Side-chain chemistry at a nanobody interface with an Htaa domain-containing protein

A surface that mixes exposed hydrophobic side chains, loop backbone and acidic groups poses a threefold problem: a binder must cover the nonpolar parts, satisfy the peptide groups it buries, and accommodate charges that would otherwise stay in water. The site considered here, on an Htaa domain-containing protein, was such a surface, and the binder was a 118-residue nanobody. All structures and binding outcomes were predictions, with no experimental measurements behind them.

Target sequence: MVVGRRADTPGSRAHRLRLLDRLAGTERVVTHLDWGIKETLVGYVTGMADGEVATEDGAGAVGRSFRFPLVRRDGDVLSFSGRVVMTGHGGLLNVVIGDPAIEHGTDGWTLTIADPDVPDDRLVFATLEGIEESDAGLTVASAALTEPGADLFFGPYTRGTPLDAPTVVG

Starting nanobody: ELQLVESGGGLVQAGGSLTVSCAASGRTLDEYTTGWSRQAPGKERELVAVINRYGSTRYADTVKGRFTISRDNAKNTLYLQMNSLKPEDTAMYYCAASRNWFFGIDYWGQGTQVTVSG

In silico complex, binder last:
């Protein structure tokens, strides 16, 4: 959960800040987040007769991933813009993954999104493990749903459900 | 095994309101995503409202703003409050429960008839 300005965690902030500073130093390259979200979910939606997966507000589709442009780097926070909207079942399925951000919080690295059910709030959507810097950007070994993240899907997912791992390019 | 029994259907005038109920037994509703489906004569069964284990709700576009789903975990009962009813809401209404709601319904009730006249 993100509350107002970014919170600083003593000790770990210095380490994360240097990594994020390297990523910010590539801002002349079009930095973006590539993320499939969850391949099986996307496949389920696109397989429905009235299923639709749309990208909005600058997000795009690249292969089996969605691409979210970087809009801001603030200390330990990389903020991206754009929305992926998955709809079906006559409006009953309506999942919005918007404006993702990679943040270092008190419980480790997370991916947050704009909360689709609470205006102007953030939802801590996933935990991220195994973040590694490289010349090409930032990779993540695994991503897993939080309980609030799983709640968006009305079904089989629980805390810890695996997601596609995101990649920061550039 | 979860068992679901609907009640509260009936005849109502267009513009009116009605609440249908679904009493559950055998298991608790909070173990499932639960909701309501309806089937009008000559039509396929359609999902109309859902509430997940944590209380979040979603509605079909055709009923959004008029129908409200709720669950009373203490009474193990699911409700559908239907307002501003229209003749096209006439259908058999079924209570449903699933751990995989959008991938298949695990339990269905027998249904309760709602008829909207006028």
């Amino acid at each position: 959960m993100v509350v107002g300005r970014r919170a600083d965690t003593p000790g770990s902030r210095a380490h994360r800040l240097r990594l994020l500073d390297r990523l910010a130093g590539t801002e002349r390259v079009v930095t973006h987040l590539d993320w499939g979200i969850k391949e099986t979910l996307v496949g389920y939606v696109t397989g429905m007769a009235d299923g639709e997966v749309a990208t909005e507000d600058g997000a795009g589709a690249v292969g089996r991933s969605f691409r979210f442009p970087l809009v801001r780097r603030d200390g330990d926070v990389l903020s991206f813009s754009g929305r992926v909207v998955m709809t079906g079942h006559g409006g009953l399925l309506n999942v919005v993954i918007g404006d993702p951000a990679i943040e270092h919080g008190t419980d480790g690295w997370t991916l947050t999104i704009a909360d689709p059910d609470v205006p102007d709030d953030r939802l801590v959507f996933a935990t991220l493990e195994g973040i590694e810097e490289s010349d090409a950007g930032l990779t993540v070994a695994s991503a897993a749903l939080t309980e609030p993240g799983a709640d968006l899907f009305f079904g089989p997912y629980t805390r810890g459900t695996p997601l596609d791992a995101p990649t920061v390019v550039g | 095994e979860l068992q679901l029994v609907e009640s509260g259907g009936g005849l109502v005038q267009a513009g009116g309101s009605l609440t249908v109920s679904c009493a559950a037994s055998g298991r608790t509703l909070d173990e499932y995503t639960t909701g309501w489906s309806r089937q009008a004569p000559g039509k396929e069964r359609e999902l109309v409202a859902v509430i997940n284990r944590y209380g979040s709700t979603r509605y079909a576009d055709t009923v959004k703003g008029r129908f409200t789903i709720s669950r009373d975990n203490a009474k193990n009962t699911l409700y559908l409050q239907m307002n501003s009813l229209k003749p096209e809401d006439t259908a058999m209404y079924y209570c449903a429960a699933s751990r995989n709601w959008f991938f298949g319904i695990d339990y269905w009730g027998q249904g309760t008839q709602v008829t909207v006249s006028g």

Residues were numbered sequentially along each chain, not by an antibody scheme. In the starting model, binder T33, V50, N52, S56, R58 and F102 gathered around target F154, while V50, R58, A60 and F102 of the binder covered target L92. Each design was made from, and compared with, the best one so far, called the baseline.

F102->I, in CDR3, improved predicted binding. The phenylalanine had lain against target Y44, H89, L92, L93 and F154. Isoleucine kept Y44 and L93, reached target F153 and P156, and added a hydrogen bond from its backbone to H89. The branched side chain may have fitted this hydrophobic patch better, although contacts also shifted elsewhere, including the loss of a salt bridge between binder R58 and target D117. This design became the baseline.

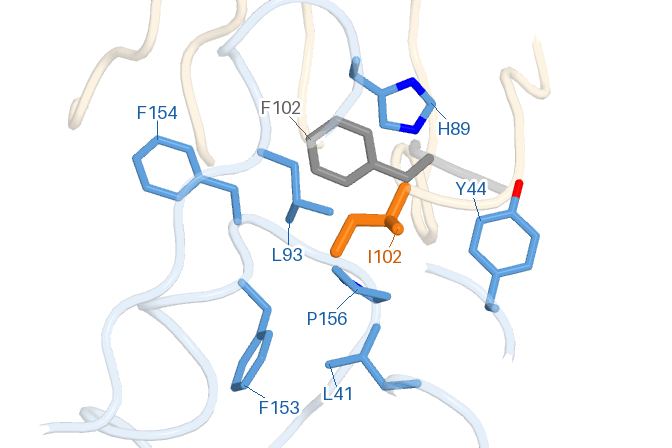
F102->I, with the old side chain in gray, the new one in orange, and target residues including Y44, L93, F153 and P156 in blue. Throughout, dashed lines are the polar contacts of just the one model drawn; the text goes by what most predictions agree on, which may be fewer bonds.

The E31->F variant showed reduced binding to the target in the model. Neither residue at this CDR1 position made a lasting contact with the target, so the contacts did not explain the loss. The baseline kept E31.

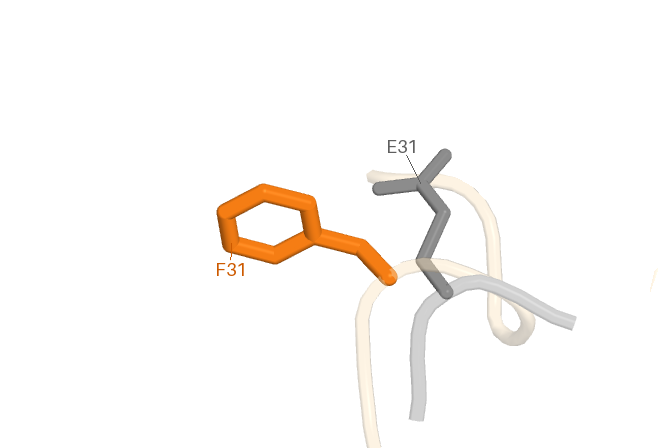
E31->F, with no target residue near enough to be drawn.

With N52->S/N100->L/I102->F in place, the binder was predicted to fall far short of the baseline. Binder N52 in CDR2 had rested on target F154, and binder N100 in CDR3 on target P156, while the third change reversed the earlier gain. The complex could not be modelled reliably, and the loss could not be assigned to one change. None was kept.

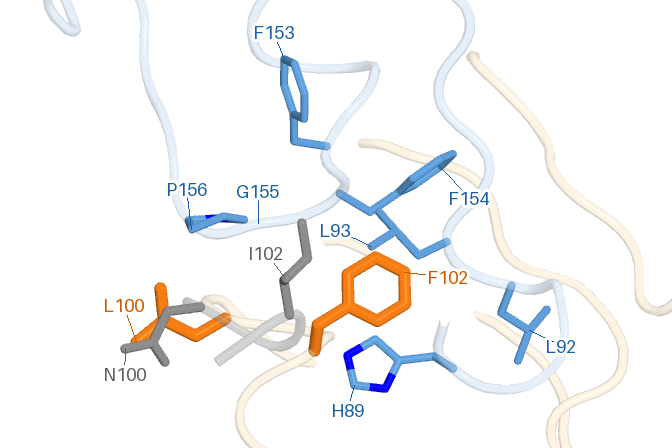
I102->F and N100->L near target H89, L92, F154 and P156.

Variant T33->F/Y54->G/I102->W registered a gain in computed affinity. In CDR1, F33 gave up threonine's hydrogen bond to the target F154 backbone but lay against both F154 and D151. In CDR2, G54 largely withdrew from target D151, which now formed a salt bridge with binder R53. W102 covered target Y44, G155 and P156 and hydrogen-bonded to the F153 backbone, as an indole NH can and an isoleucine side chain cannot. No single change could be credited, and all three entered the baseline.

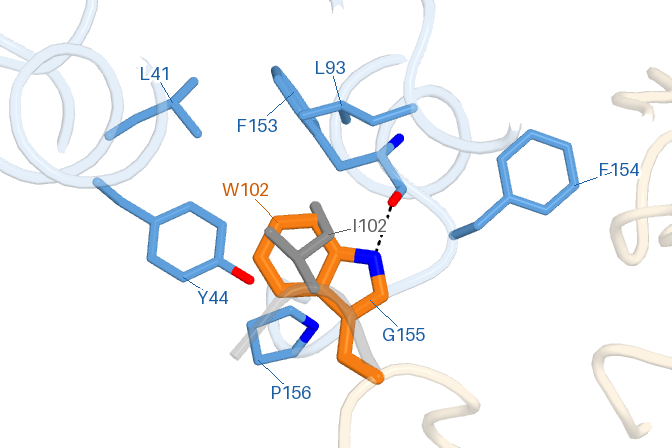
I102->W among target Y44, F153, G155 and P156.

Following N100->D/W101->F, the binder was expected to hold the target much more tightly. D100 sat against target G155 and P156, as asparagine had. F101 kept tryptophan's contact with target F154 and added a main-chain hydrogen bond to its backbone, while binder W102 extended to target L41. The smaller ring may have let CDR3 settle closer to the target loop, though the aspartate could also have contributed. Both changes were carried forward.

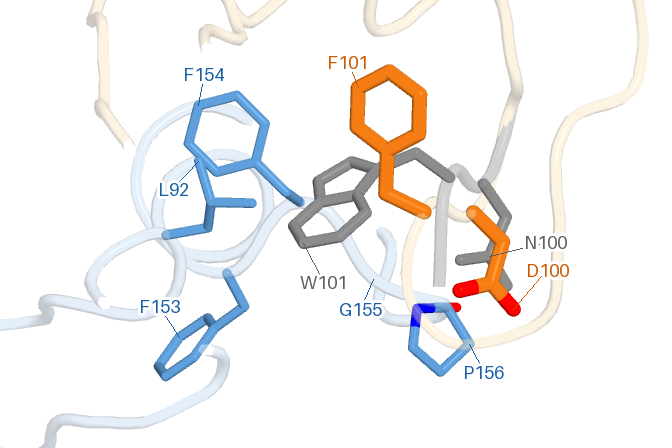
N100->D/W101->F beside target F154, G155 and P156.

S56->Y/D100->L/W102->V greatly weakened predicted binding. The changes replaced a CDR2 serine that hydrogen-bonded to target D117, the aspartate beside target G155 and P156, and an indole that stretched from target L41 to Y157. Valine could hardly cover the same area, but no dependable arrangement of the complex emerged to show the new contacts. The baseline stood.

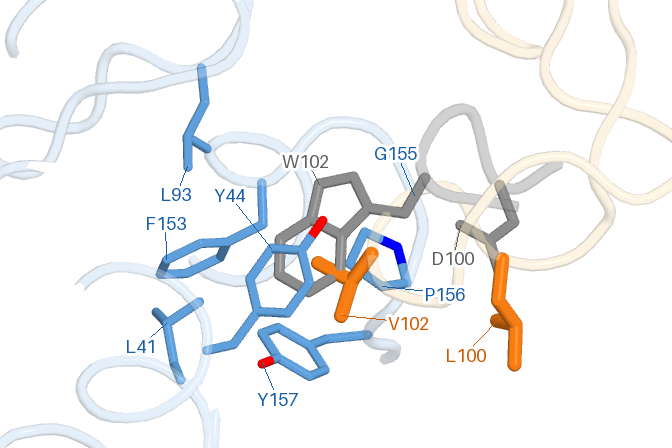
W102->V and D100->L with target L41, Y44, G155, P156 and Y157.

The F33->S/D100->K variant showed sharply reduced binding in the model and was set aside. S33 formed hydrogen bonds to the backbone of target F154 and G155 but lost the ring's contact with D151. K100 only grazed target G155 and P156, binder F101 lost its backbone bond to target F154, and binder W102 moved from target L41 toward H89, L92 and L93. The new hydrogen bonds apparently could not offset a disturbed CDR3.

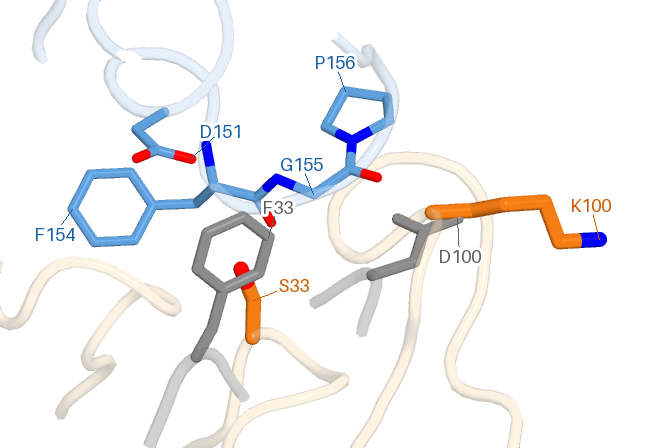
F33->S/D100->K beside target D151, F154, G155 and P156.

With F33->T/D100->R/W102->F in place, the modelled binder underperformed the baseline by a wide margin. T33 touched target F154 but no longer D151, and R100 made only glancing contact. F102 left the tryptophan's site for target H89, L92, L93 and F154, while binder F101 lost its hold on F154. A basic residue at position 100 had again accompanied a displaced CDR3, though again alongside other changes. The design was dropped.

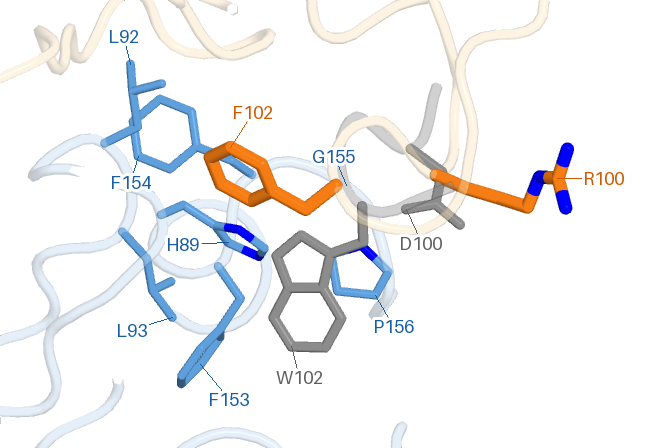
W102->F and D100->R with target H89, L92, L93, F154 and P156.

Variant W102->R registered a loss in predicted affinity and was not kept. Tryptophan had contacted target L41, Y44, G155, P156 and Y157 and bonded to the F153 backbone, whereas arginine retained only P156. Although long and able to donate hydrogen bonds, a flexible, charged side chain was probably a poor substitute for a broad ring on this nonpolar surface.

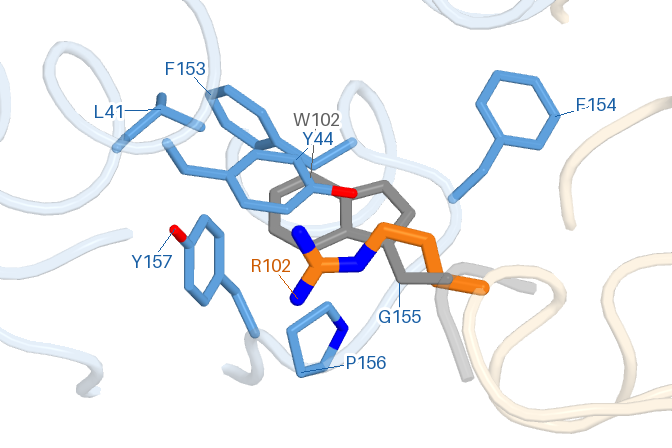
W102->R among target L41, Y44, F153, P156 and Y157.

Following W102->F, the binder was expected to bind far less tightly. The phenyl ring, which has no hydrogen-bond donor, lost the bond to target F153 and moved to H89, L92 and F154. Binder D100 also lost contact with target G155, and binder F101 no longer packed against target F154. This single change suggested that aromatic character was not enough, and that the indole helped seat its neighbours. W102 stayed.

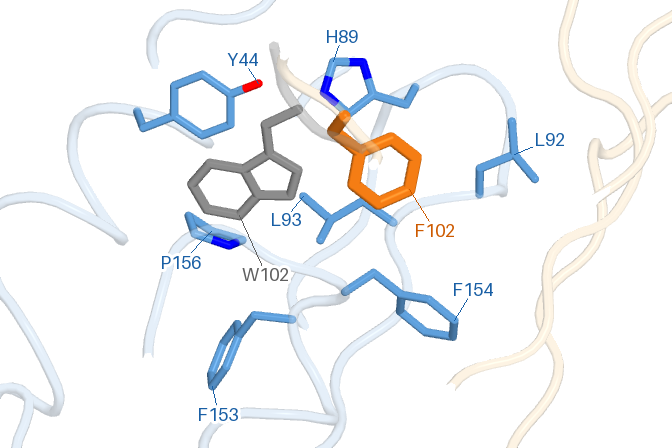
W102->F with target Y44, H89, L92, F153 and F154.

F33->I/R58->W had no appreciable effect on predicted binding. I33 kept target F154 but lost D151. In CDR2, R58 had formed a salt bridge with target D117 and a hydrogen bond to the N94 backbone; W58 instead bonded to the backbone of target G91 and still covered L92 and F154. Binder S56 switched from target D117 to D151, which lost its salt bridge with binder R53. Gains and losses seemed to cancel, and the baseline was retained.

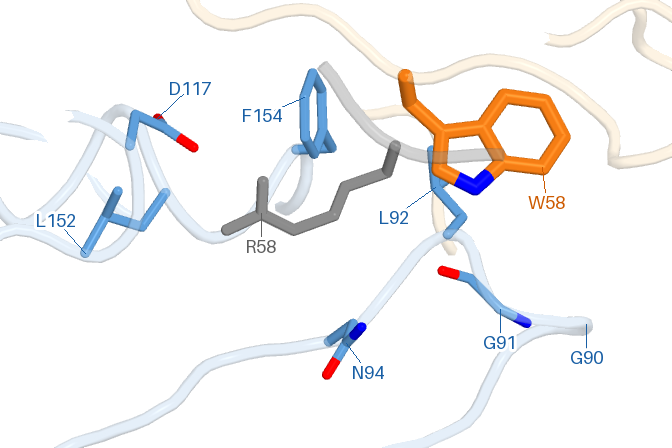
R58->W near target G91, L92, N94, D117 and F154.

The F33->L/R53->K/F103->W variant showed greatly reduced computed binding. L33 held target F154 but not D151, and K53 scarcely reached D151, where arginine had formed a salt bridge. In CDR3, F103 had rested on target P156, whereas W103 found no stable partner, and binder W102 lost target Y157. Contacts thus thinned on both the acidic helix and the hydrophobic patch, and either could have mattered. The changes were discarded.

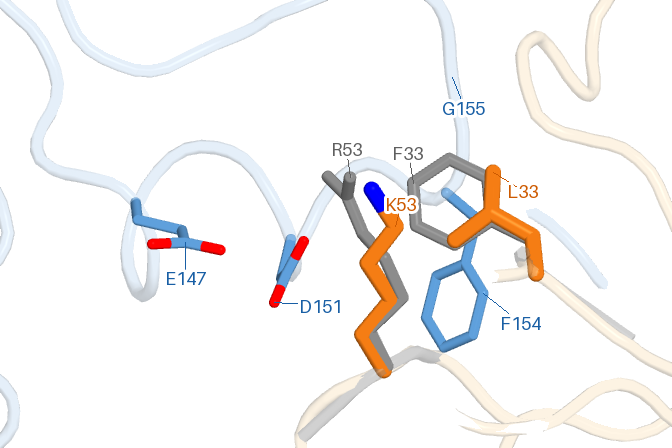
F33->L and R53->K beside target E147, D151, F154 and G155.

With S56->V/W102->V in place, the binder was predicted to be much weaker than the baseline. V56 touched target D117 and F154 but lacked the hydroxyl to bond with D117, and V102 kept only target P156 of the tryptophan's partners. The other replacements of W102 made it the likelier cause, although this pair did not isolate it. Neither change was adopted.

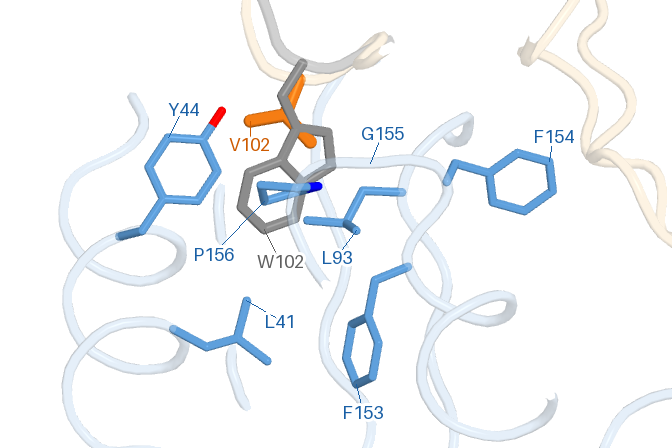
W102->V among target L41, Y44, F153 and P156.

Variant R58->K registered a loss in computed affinity. Lysine preserved the packing against target L92 and F154 and the hydrogen bond to the N94 backbone, but not the salt bridge with D117, and binder S56 no longer packed against that aspartate. The broad guanidinium group probably spanned partners that a single amine could not, and lysine lacked the new bond to target G91 that tryptophan had made. R58 remained.

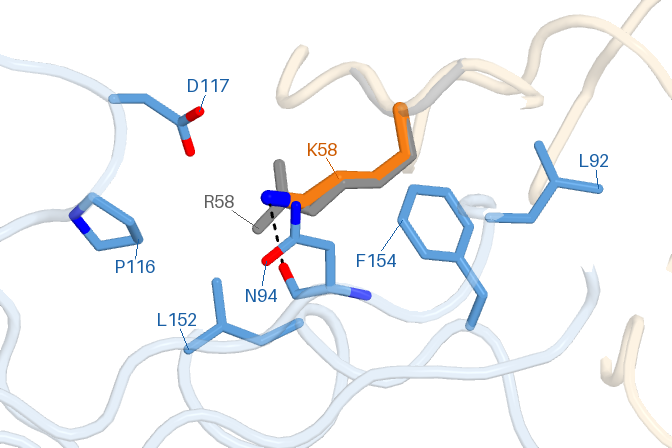
R58->K near target L92, N94, D117 and F154.

Following S56->K, the binder was expected to bind the target more tightly. Serine had hydrogen-bonded to target D117, whereas lysine formed salt bridges with both D115 and D117 and lay against target L152. Its length and charge appeared to suit this acidic loop, with its methylene groups available to cover the neighbouring leucine. K56 joined the baseline.

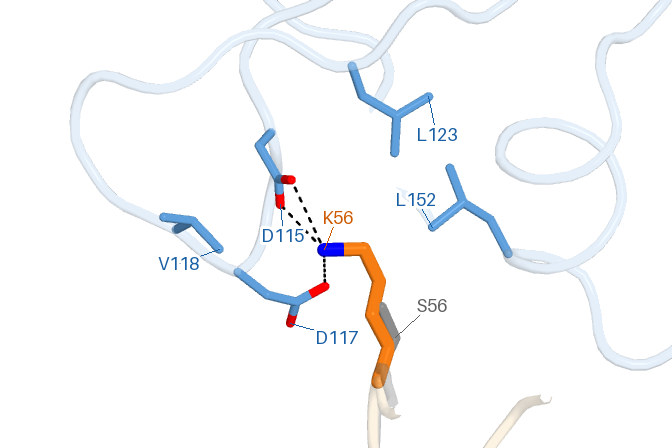
S56->K beside target D115, D117 and L152.

W102->S severely weakened predicted binding and was rejected. Serine touched only target Y44, giving up L41, F153, G155, P156 and Y157 along with the hydrogen bond to the F153 backbone. So small and polar a side chain presumably left most of the patch uncovered. Farther away, binder R53 lost a salt bridge with target E147.

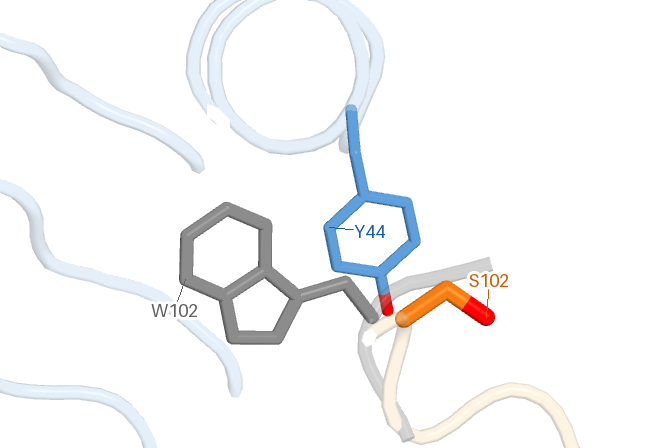
W102->S beside target Y44, with the old binder superimposed on the new pose.

The best design overall carried T33->F/Y54->G/S56->K/N100->D/W101->F/F102->W and was predicted to bind far better than the starting nanobody.

Its sequence: ELQLVESGGGLVQAGGSLTVSCAASGRTLDEYFTGWSRQAPGKERELVAVINRGGKTRYADTVKGRFTISRDNAKNTLYLQMNSLKPEDTAMYYCAASRDFWFGIDYWGQGTQVTVSG

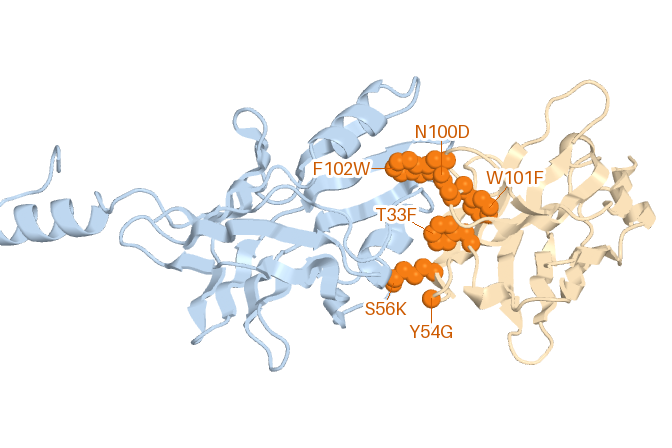
The whole final complex, with the target in pale blue, the binder in pale orange, and the side chains that differ from the start as orange spheres.

Above all, the predictions favored tryptophan at binder position 102, where it covered target L41, Y44, G155, P156 and Y157 and hydrogen-bonded to the F153 backbone. Binder D100 and F101, which were introduced as a pair, held CDR3 along the same target loop, with F103 adding nonpolar contact. Target F154 was enclosed by binder F33, V50, N52, R58 and F101, and target L92 by binder L47, V50, R58 and A60. A hydrophobic residue appeared suitable at position 33, although that position was never changed alone.

At the acidic edge, the predictions favored long, basic side chains in CDR2: R53 facing target E147 and D151, K56 facing target D115 and D117, and arginine rather than lysine at position 58, where tryptophan was tolerated in one combination. They disfavored every replacement tried for W102, whether aromatic, charged or small, and a phenylalanine at position 31, outside the interface. On the weaker evidence of combined changes, they also argued against leucine or a basic residue at position 100 and a larger ring at position 103.